# Editing a nanobody against a Bacillales oxidoreductase

The target is an oxidoreductase from Bacillales.

Target sequence: MTDESSMQLAVDTIIEAEGRIDILINNAGYGSYGAIEDVTIEEAKQQFEVNVFGLARLTQLVLPHMREQRSGRIINTSSMGGRLTTYFGAWYHATKYAVEAFSDALRMEVKEFGIDVSVIEPGGIKTDWGFIAADKLADSAKGGAYEESALKTSEGMKKQYSSNMLSNPIVVTKAISKAINSNKPKPRYLIGFAAKPLVFLHAILPTRLFDKIIKSAS

Starting nanobody, numbered sequentially rather than by an antibody scheme: QVQLQESGGGLVQTGGSLRLSCKASGRTFGFFEIAWSRQAPGKQREFVASIIWSTGSTYYSGSVKGRFTVSRDNAKETVYLQMNDLKPEDSAVYYCAAMPLFVISTKGGPLAYWGRGTQVTVSS

Co-folded model of the target and the binder:
Amino acid sequence: MTDESSMQLAVDTIIEAEGRIDILINNAGYGSYGAIEDVTIEEAKQQFEVNVFGLARLTQLVLPHMREQRSGRIINTSSMGGRLTTYFGAWYHATKYAVEAFSDALRMEVKEFGIDVSVIEPGGIKTDWGFIAADKLADSAKGGAYEESALKTSEGMKKQYSSNMLSNPIVVTKAISKAINSNKPKPRYLIGFAAKPLVFLHAILPTRLFDKIIKSAS
Amino acid sequence: QVQLQESGGGLVQTGGSLRLSCKASGRTFGFFEIAWSRQAPGKQREFVASIIWSTGSTYYSGSVKGRFTVSRDNAKETVYLQMNDLKPEDSAVYYCAAMPLFVISTKGGPLAYWGRGTQVTVSS
């Protein structure tokens, strides 16, 4: 994802085979939770390389083709964590906030070329990502000031991701399909467990009250 | 189209080792995240380990960290799961999944490809 020559080769291969590129889906969504002081800068940089810079580089490589075609669809996977953040979510959600800002600017830039940009914003989705994030959180906090809080939050995350409360991953696939196939794709598809209510609450509640709600749900 | 083929499962004694392989056919792993999951009878499938092919970054569940190692072989387009110090609770069907980090196309494409699984049984 961060190898520029490999990205260029992937784009060139499609152009050689098809003569055009109509769809780019940026589906990278890896991250680690942890207190800001516990997550190493190297781990934080890796999250940005995967979630932001890989996405940006591939977009740069694809855009000249879509612009010349005067058509194209770019679908970027963000998160409800690109609209709000949670306890211990600083670095991961920072990357998703960056995807939101990048996508908003891009959408305005490329509209005159007939290119559509859509952001998929999943909430709680039943996937393996939650377990990865929970384990990284617990590991990052060993021996530090946040060890007890991180372990408690990690256990809560694993319980939540083991439950039947979270949305089936098909909701993400369906939203991407809508963005690909609709005549007028939406700029945003906010979907899945808790996404719409939490984004709404984040928008209307005083900051300290929202912090309490998010912290208590951890 | 990507087809995944797991191999290396089998029966092993407690404390033993196995190495699982996941090989793609039809395409390379260039921009994929490759994950191992497992499912024991009567339990939900759980994450074991993953690797991002392009960067080599790895992630492990807490239950296997320190005992299992995921790695890649670029020349063979193969991901390995080295499983050491095996315990009876590690017994499960192990699945390989490949998830494209990007899709560049004229039509879109699948967001995940799954293998058929390989059985690992750890005897007491």

The structures and the changes in binding all come from a model's assessment of each variant, not from measurement.

## Step 1: Gly108→Met

The predicted effect is positive, and the edit is kept. In the nanobody's CDR3, Gly108 only grazes the target's Ile23 and Ile180. Methionine lies against Ile176, Ser177 and Ile180 on a target helix, where its long, flexible side chain probably covers greasy surface that glycine leaves bare.

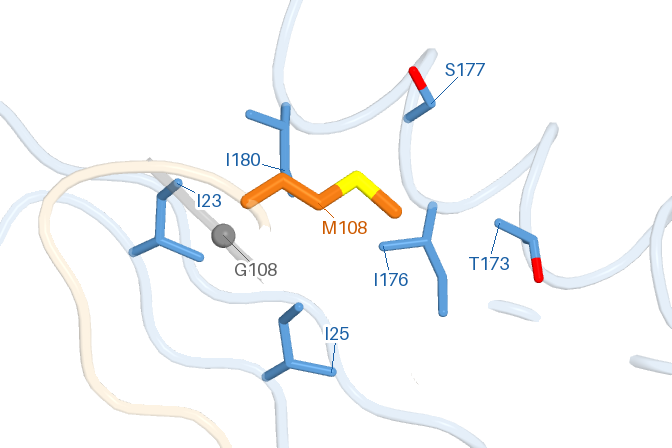
Gly108→Met near the target's Ile176, Ser177 and Ile180, with the old side chain gray, the new one orange and target residues blue. Here and below, any dashes link polar atoms that lie close in one sampled model; the discussion ignores those that don't recur across predictions.

## Step 2: Leu111→Phe

This variant scores far below the best design so far. Leu111, in CDR3, lightly brushes the target's Ile25, Thr173 and Ile176. With phenylalanine the model cannot place the nanobody reliably, perhaps because a rigid ring is too bulky here.

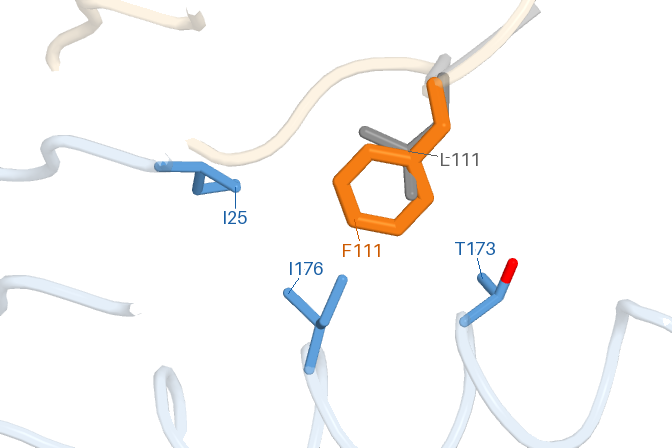
Leu111→Phe beside the target's Ile25, Thr173 and Ile176.

## Step 3: Phe102→Val

Here the predicted effect is negative. The CDR3 ring of Phe102 rests on the target's Asn26, Gly54 and Leu58. Valine reaches only Leu58, and the nanobody's Ile104 loses its own contact with that residue. The smaller side chain seems to leave this hollow underfilled.

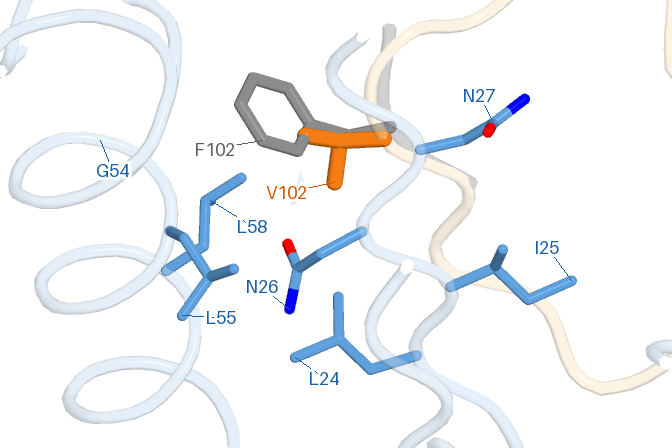
Phe102→Val with the target's Asn26, Gly54 and Leu58.

## Step 4: Lys107→Pro + Met108→Ser

The pair has a strongly negative predicted effect. Beforehand, Lys107 in CDR3 skims the target's Ile23, while Met108 covers Ile176, Ser177 and Ile180. Afterwards, no dependable binding arrangement emerges. Proline restricts the backbone and serine gives up hydrophobic reach, so either could be responsible.

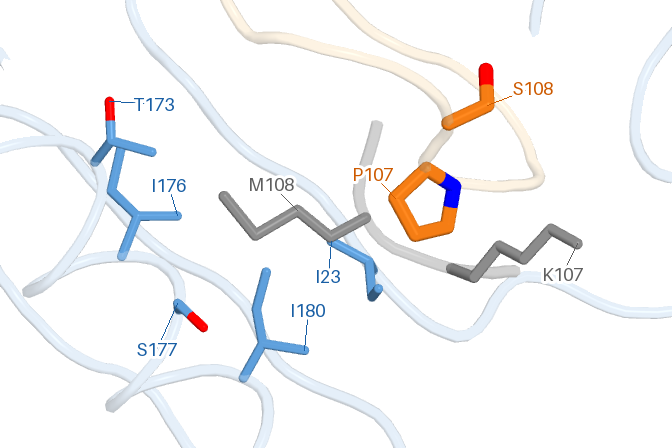
Lys107→Pro + Met108→Ser, overlaid on the earlier design's pose, near the target's Ile23, Ile176, Ser177 and Ile180.

## Step 5: Val103→Leu + Ile104→Leu

Together these CDR3 edits score below the best design so far. Position 103 keeps its backbone hydrogen bond and packing with Ile25, on a target strand. Position 104 retains the target's Leu58 and trades Ile21 for Ala10, Val11 and Leu24. These contacts do not explain the decline, and neither edit can be singled out.

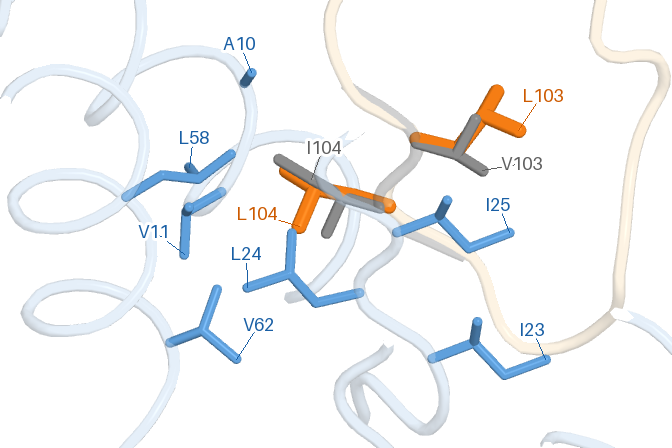
Val103→Leu + Ile104→Leu among the target's Ala10, Val11, Leu24, Ile25 and Leu58.

## Step 6: Tyr59→Trp

The variant scores below the best design so far. Both aromatics at this CDR2 position sit against the target's Tyr30, Ile132 and Lys136, and the nanobody's Thr55 gains contact with the target's Gln46. The larger ring finds no new partner, but the reason for the drop is unclear.

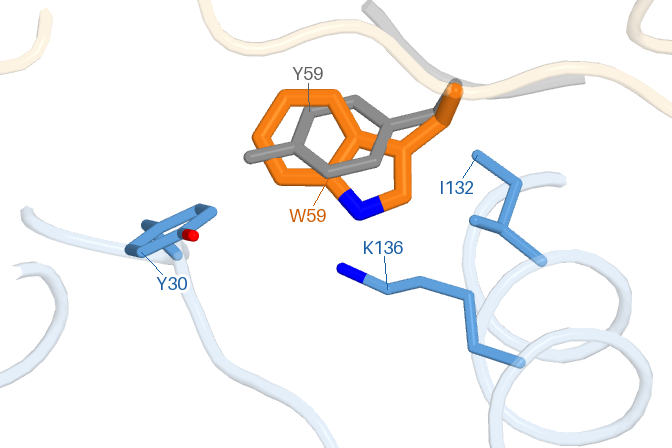
Tyr59→Trp against the target's Tyr30, Ile132 and Lys136.

## Step 7: Lys107→Arg

The predicted effect is neutral, so lysine stays. Either residue makes only glancing contact with the target's Ile23, which fits an exchange of long, positive side chains at the margin of the interface.

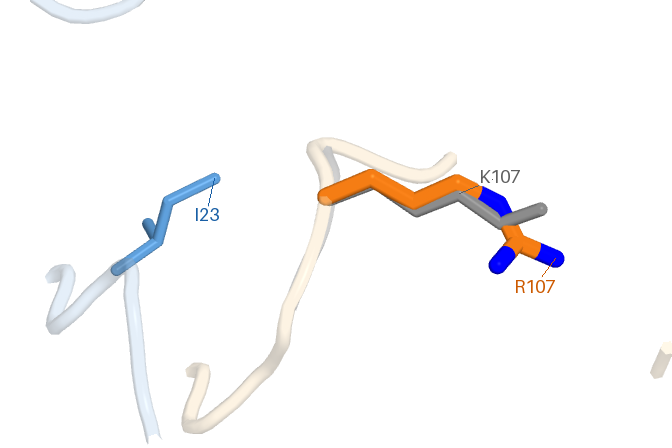
Lys107→Arg near the target's Ile23.

## Step 8: Ser105→Gly

Glycine scores above the best design so far and is carried forward. This CDR3 position hydrogen-bonds to the target's Asp22 and Ile23 backbone to backbone, both before and after the edit. The nanobody's Met108 also gains the target's Thr173. Removing the side chain may let the loop settle more comfortably along the strand.

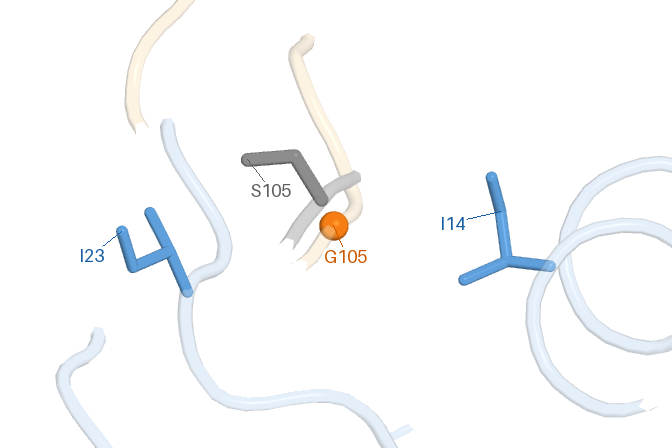
Ser105→Gly beside the target's Ile14 and Ile23.

## Step 9: Leu111→Val

Shortening this side chain has a negative predicted effect. Leucine lightly touches the target's Thr173 and Ile176, whereas valine reaches only Thr173. In CDR2, Tyr59 also loses the target's Tyr30. With phenylalanine faring poorly too, the site appears to prefer leucine's size and shape.

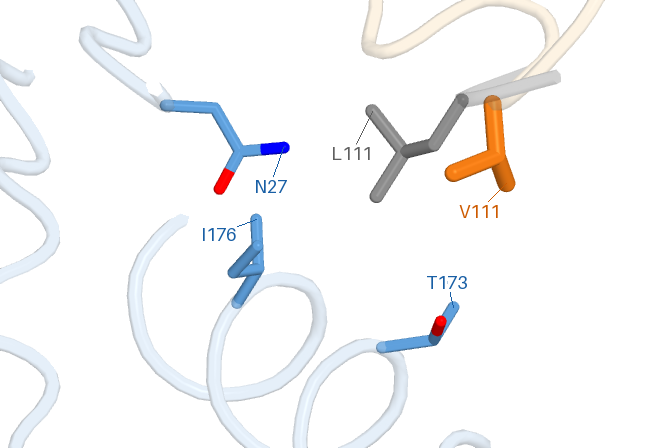
Leu111→Val near the target's Thr173 and Ile176.

## Step 10: Ile104→Leu

Alone, this edit scores level with the best design so far and is not kept. Leucine retains the target's Ile14 and swaps Ile21 for Ala10, Val11 and Leu24, while the nanobody's Met108 loses the target's Thr173. This hydrophobic pocket seems to accept either isomer. That casts suspicion on Val103→Leu in step 5, although the surrounding design has since changed.

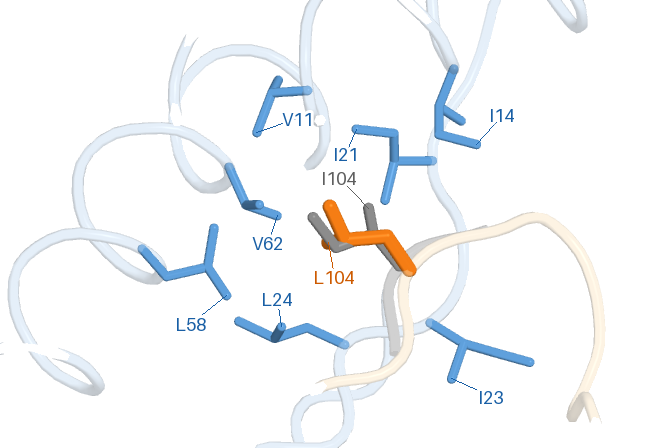
Ile104→Leu among the target's Val11, Ile14, Ile21 and Leu24.

## Step 11: Met99→Lys + Val103→Gln

The predicted effect of this CDR3 pair is positive, and both edits stay. Position 99 has no lasting target contact with either side chain. Gln103 keeps valine's backbone hydrogen bond and packing with the target's Ile25. Nearby, the nanobody's Thr106, Met108 and Leu111 gain the target's Asp22, Ile25 and Thr173, respectively. The loop may sit more snugly, but the credit cannot be divided between the edits.

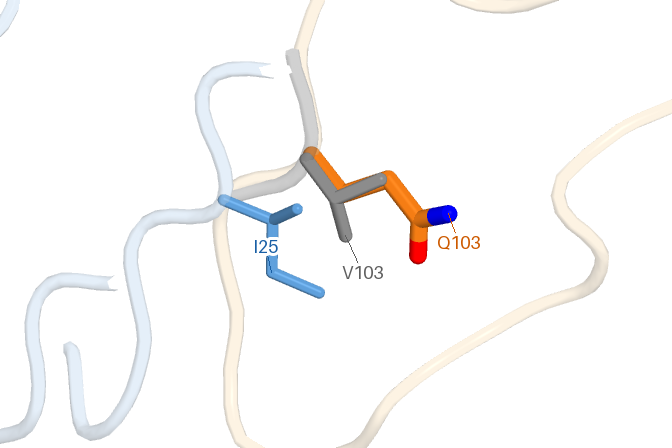
Val103→Gln beside the target's Ile25.

## Step 12: Phe31→Ile + Gly105→Phe

This combination falls far below the best design so far. Phe31, in CDR1, had rested on the target's Ser6 and Met7, and Gly105 had paired with the backbone of Asp22 and Ile23. The variant has no trustworthy modelled position on the target. A ring at 105 could crowd the strand pairing, though losing the ring at 31 may also matter.

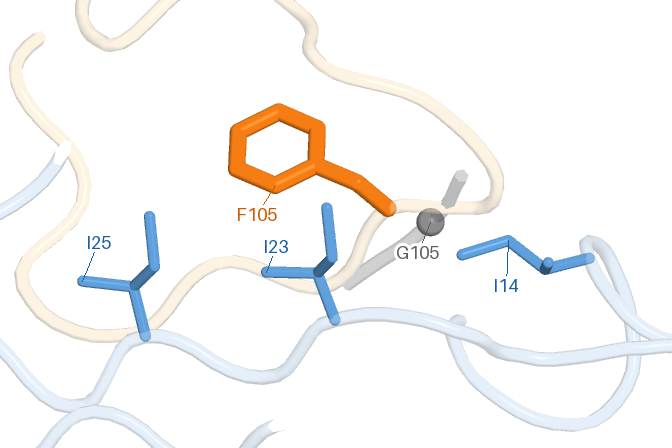
Gly105→Phe near the target's Ile14, Ile23 and Ile25.

## Step 13: Thr106→Leu

Predicted binding is essentially unchanged, and threonine remains. Thr106, in CDR3, hydrogen-bonds to the target's Glu18 and lies against Glu18, Arg20 and Asp22. Leucine keeps only the packing on Glu18 and Arg20. The hydrogen bond may be worth little, or leucine's larger surface may compensate.

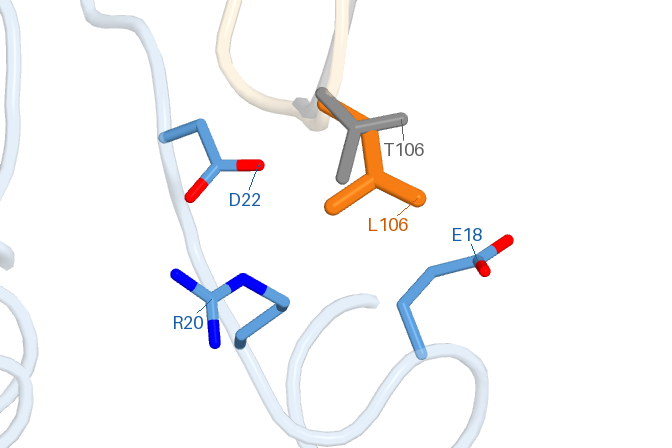
Thr106→Leu with the target's Glu18, Arg20 and Asp22.

## Step 14: Thr55→Ser

Serine scores about even with the best design so far and is not adopted. Neither small polar residue at this CDR2 position holds a consistent target contact. The nanobody's Ile52 loses the target's Tyr30, at no evident cost.

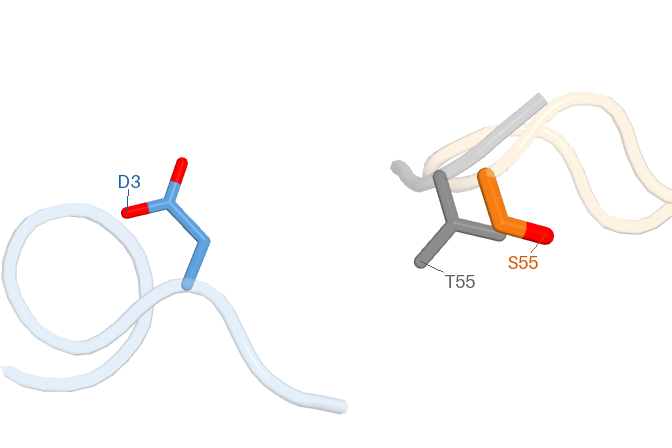
Thr55→Ser with the target's Asp3.

## Step 15: Phe31→Leu + Ile104→Gly

For this pair the predicted effect is negative. Leu31 preserves phenylalanine's contacts with the target's Ser6 and Met7. Ile104 had leaned on the target's Ile21, but glycine merely skirts Ile14, Ile23 and Leu24. The nanobody's Thr106 gains a backbone hydrogen bond to the target's Glu18 and loses Asp22. Emptying the hydrophobic pocket is a plausible cause, though it is not tested alone.

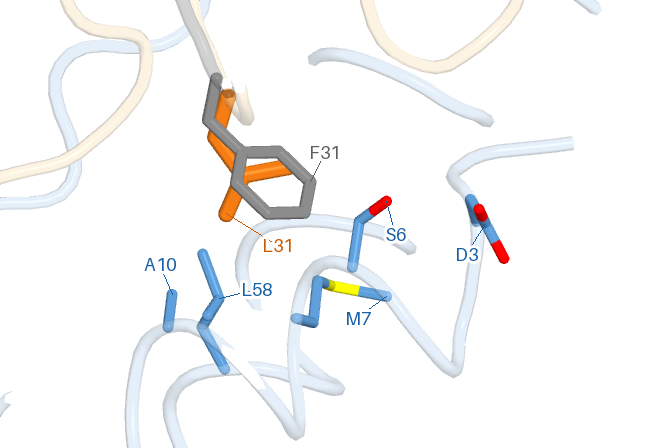
Phe31→Leu near the target's Ser6 and Met7.

## Step 16: Thr55→Ile + Pro100→Val

The double edit scores above the best design so far and is retained. Neither original residue engages the target steadily. Ile55 now packs against the target's Gln46 and Val50, while Val100, in CDR3, makes a backbone hydrogen bond to the target's Asn27. Unlike proline, valine has a backbone NH and a less constrained conformation. Either edit could drive the gain.

Other contacts shift too. The nanobody's Phe102 regains the target's Asn26 and Gly54, and Phe31 trades the target's Ser6 for Ala10. The nanobody's Tyr59 loses the target's Tyr30, and framework Gly62 loses its backbone hydrogen bond to the target's Asp135.

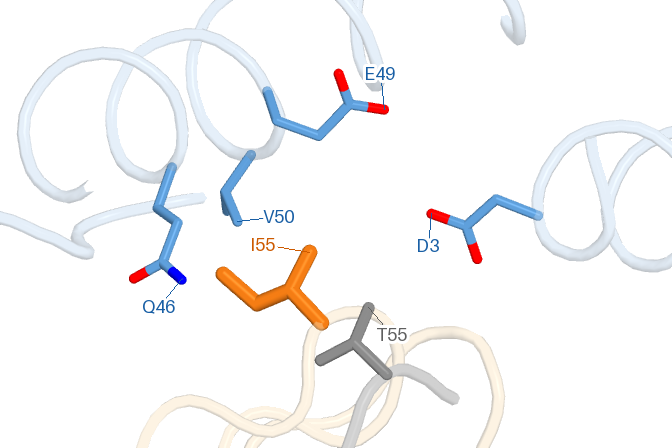
Thr55→Ile near the target's Gln46 and Val50.

## Step 17: Ile104→Leu + Gly105→Leu

The predicted effect is large and negative. Leu104 keeps the target's Ala10, Val11, Leu24 and Leu58 but loses Ile14. Leu105 keeps the backbone bond to the target's Ile23 but loses the one to Asp22, and the nanobody's Thr106 leaves the target's Arg20. Since Ile104→Leu alone was neutral in an earlier design, bulk at 105 is the likelier cause.

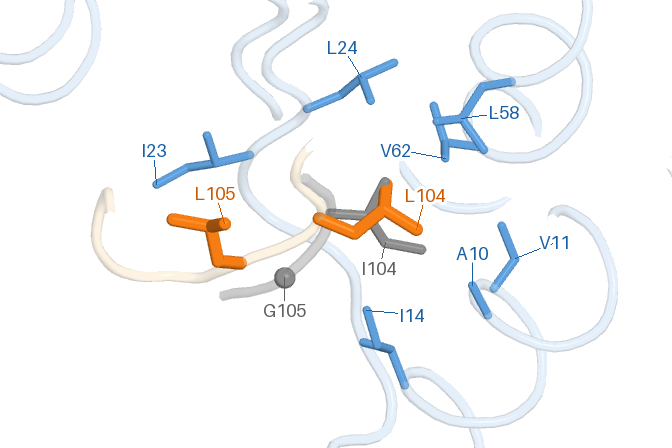
Ile104→Leu + Gly105→Leu among the target's Val11, Ile14, Ile23, Leu24 and Leu58.

## The final design

The best design overall comes from step 16 and carries Thr55→Ile + Met99→Lys + Pro100→Val + Val103→Gln + Ser105→Gly + Gly108→Met. Its predicted binding is far better than that of the start, and its interface is modelled with confidence.

Final sequence: QVQLQESGGGLVQTGGSLRLSCKASGRTFGFFEIAWSRQAPGKQREFVASIIWSIGSTYYSGSVKGRFTVSRDNAKETVYLQMNDLKPEDSAVYYCAAKVLFQIGTKMGPLAYWGRGTQVTVSS

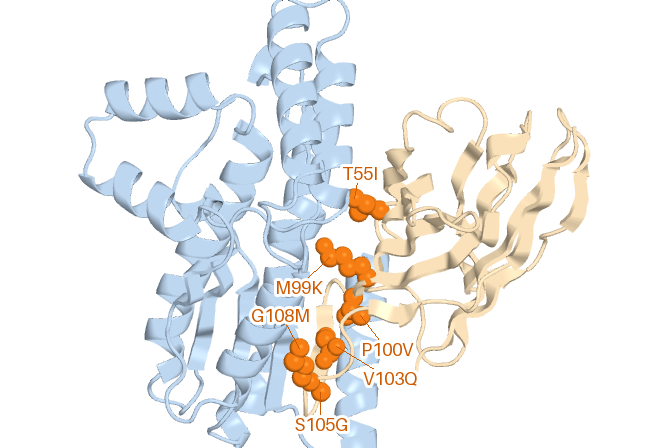
The final complex, with the target pale blue, the nanobody pale orange and side chains that differ from the start as orange spheres.

## What this target wants from a binder

The predictions favor a CDR3 that runs along the target from Asp22 to Ala28, making backbone hydrogen bonds through positions 100, 101, 103 and 105. Glycine suits 105 best among the residues tried. Valine at 100 and glutamine at 103 also fit, though each arrived with a second edit.

Around this pairing, the model favors well-sized hydrophobic side chains: phenylalanine at 102 against the target's Gly54 and Leu58, isoleucine or leucine at 104 near Val11 and Leu24, methionine at 108 on Ile176 and Ile180, and leucine at 111. Positions 106 and 107 tolerate some change.

Outside CDR3, the favored design sets Phe31 on the target's Met7, Ile55 on Val50 and Tyr59 on Ile132. Framework Phe47 also meets Ile132, and Lys65 forms a salt bridge with the target's Asp139, though neither was varied.

The predictions argue against shrinking 102, resizing 111 or putting tryptophan at 59. On the evidence of paired edits, they also disfavor bulk at 105, glycine at 104, and proline at 107 combined with serine at 108.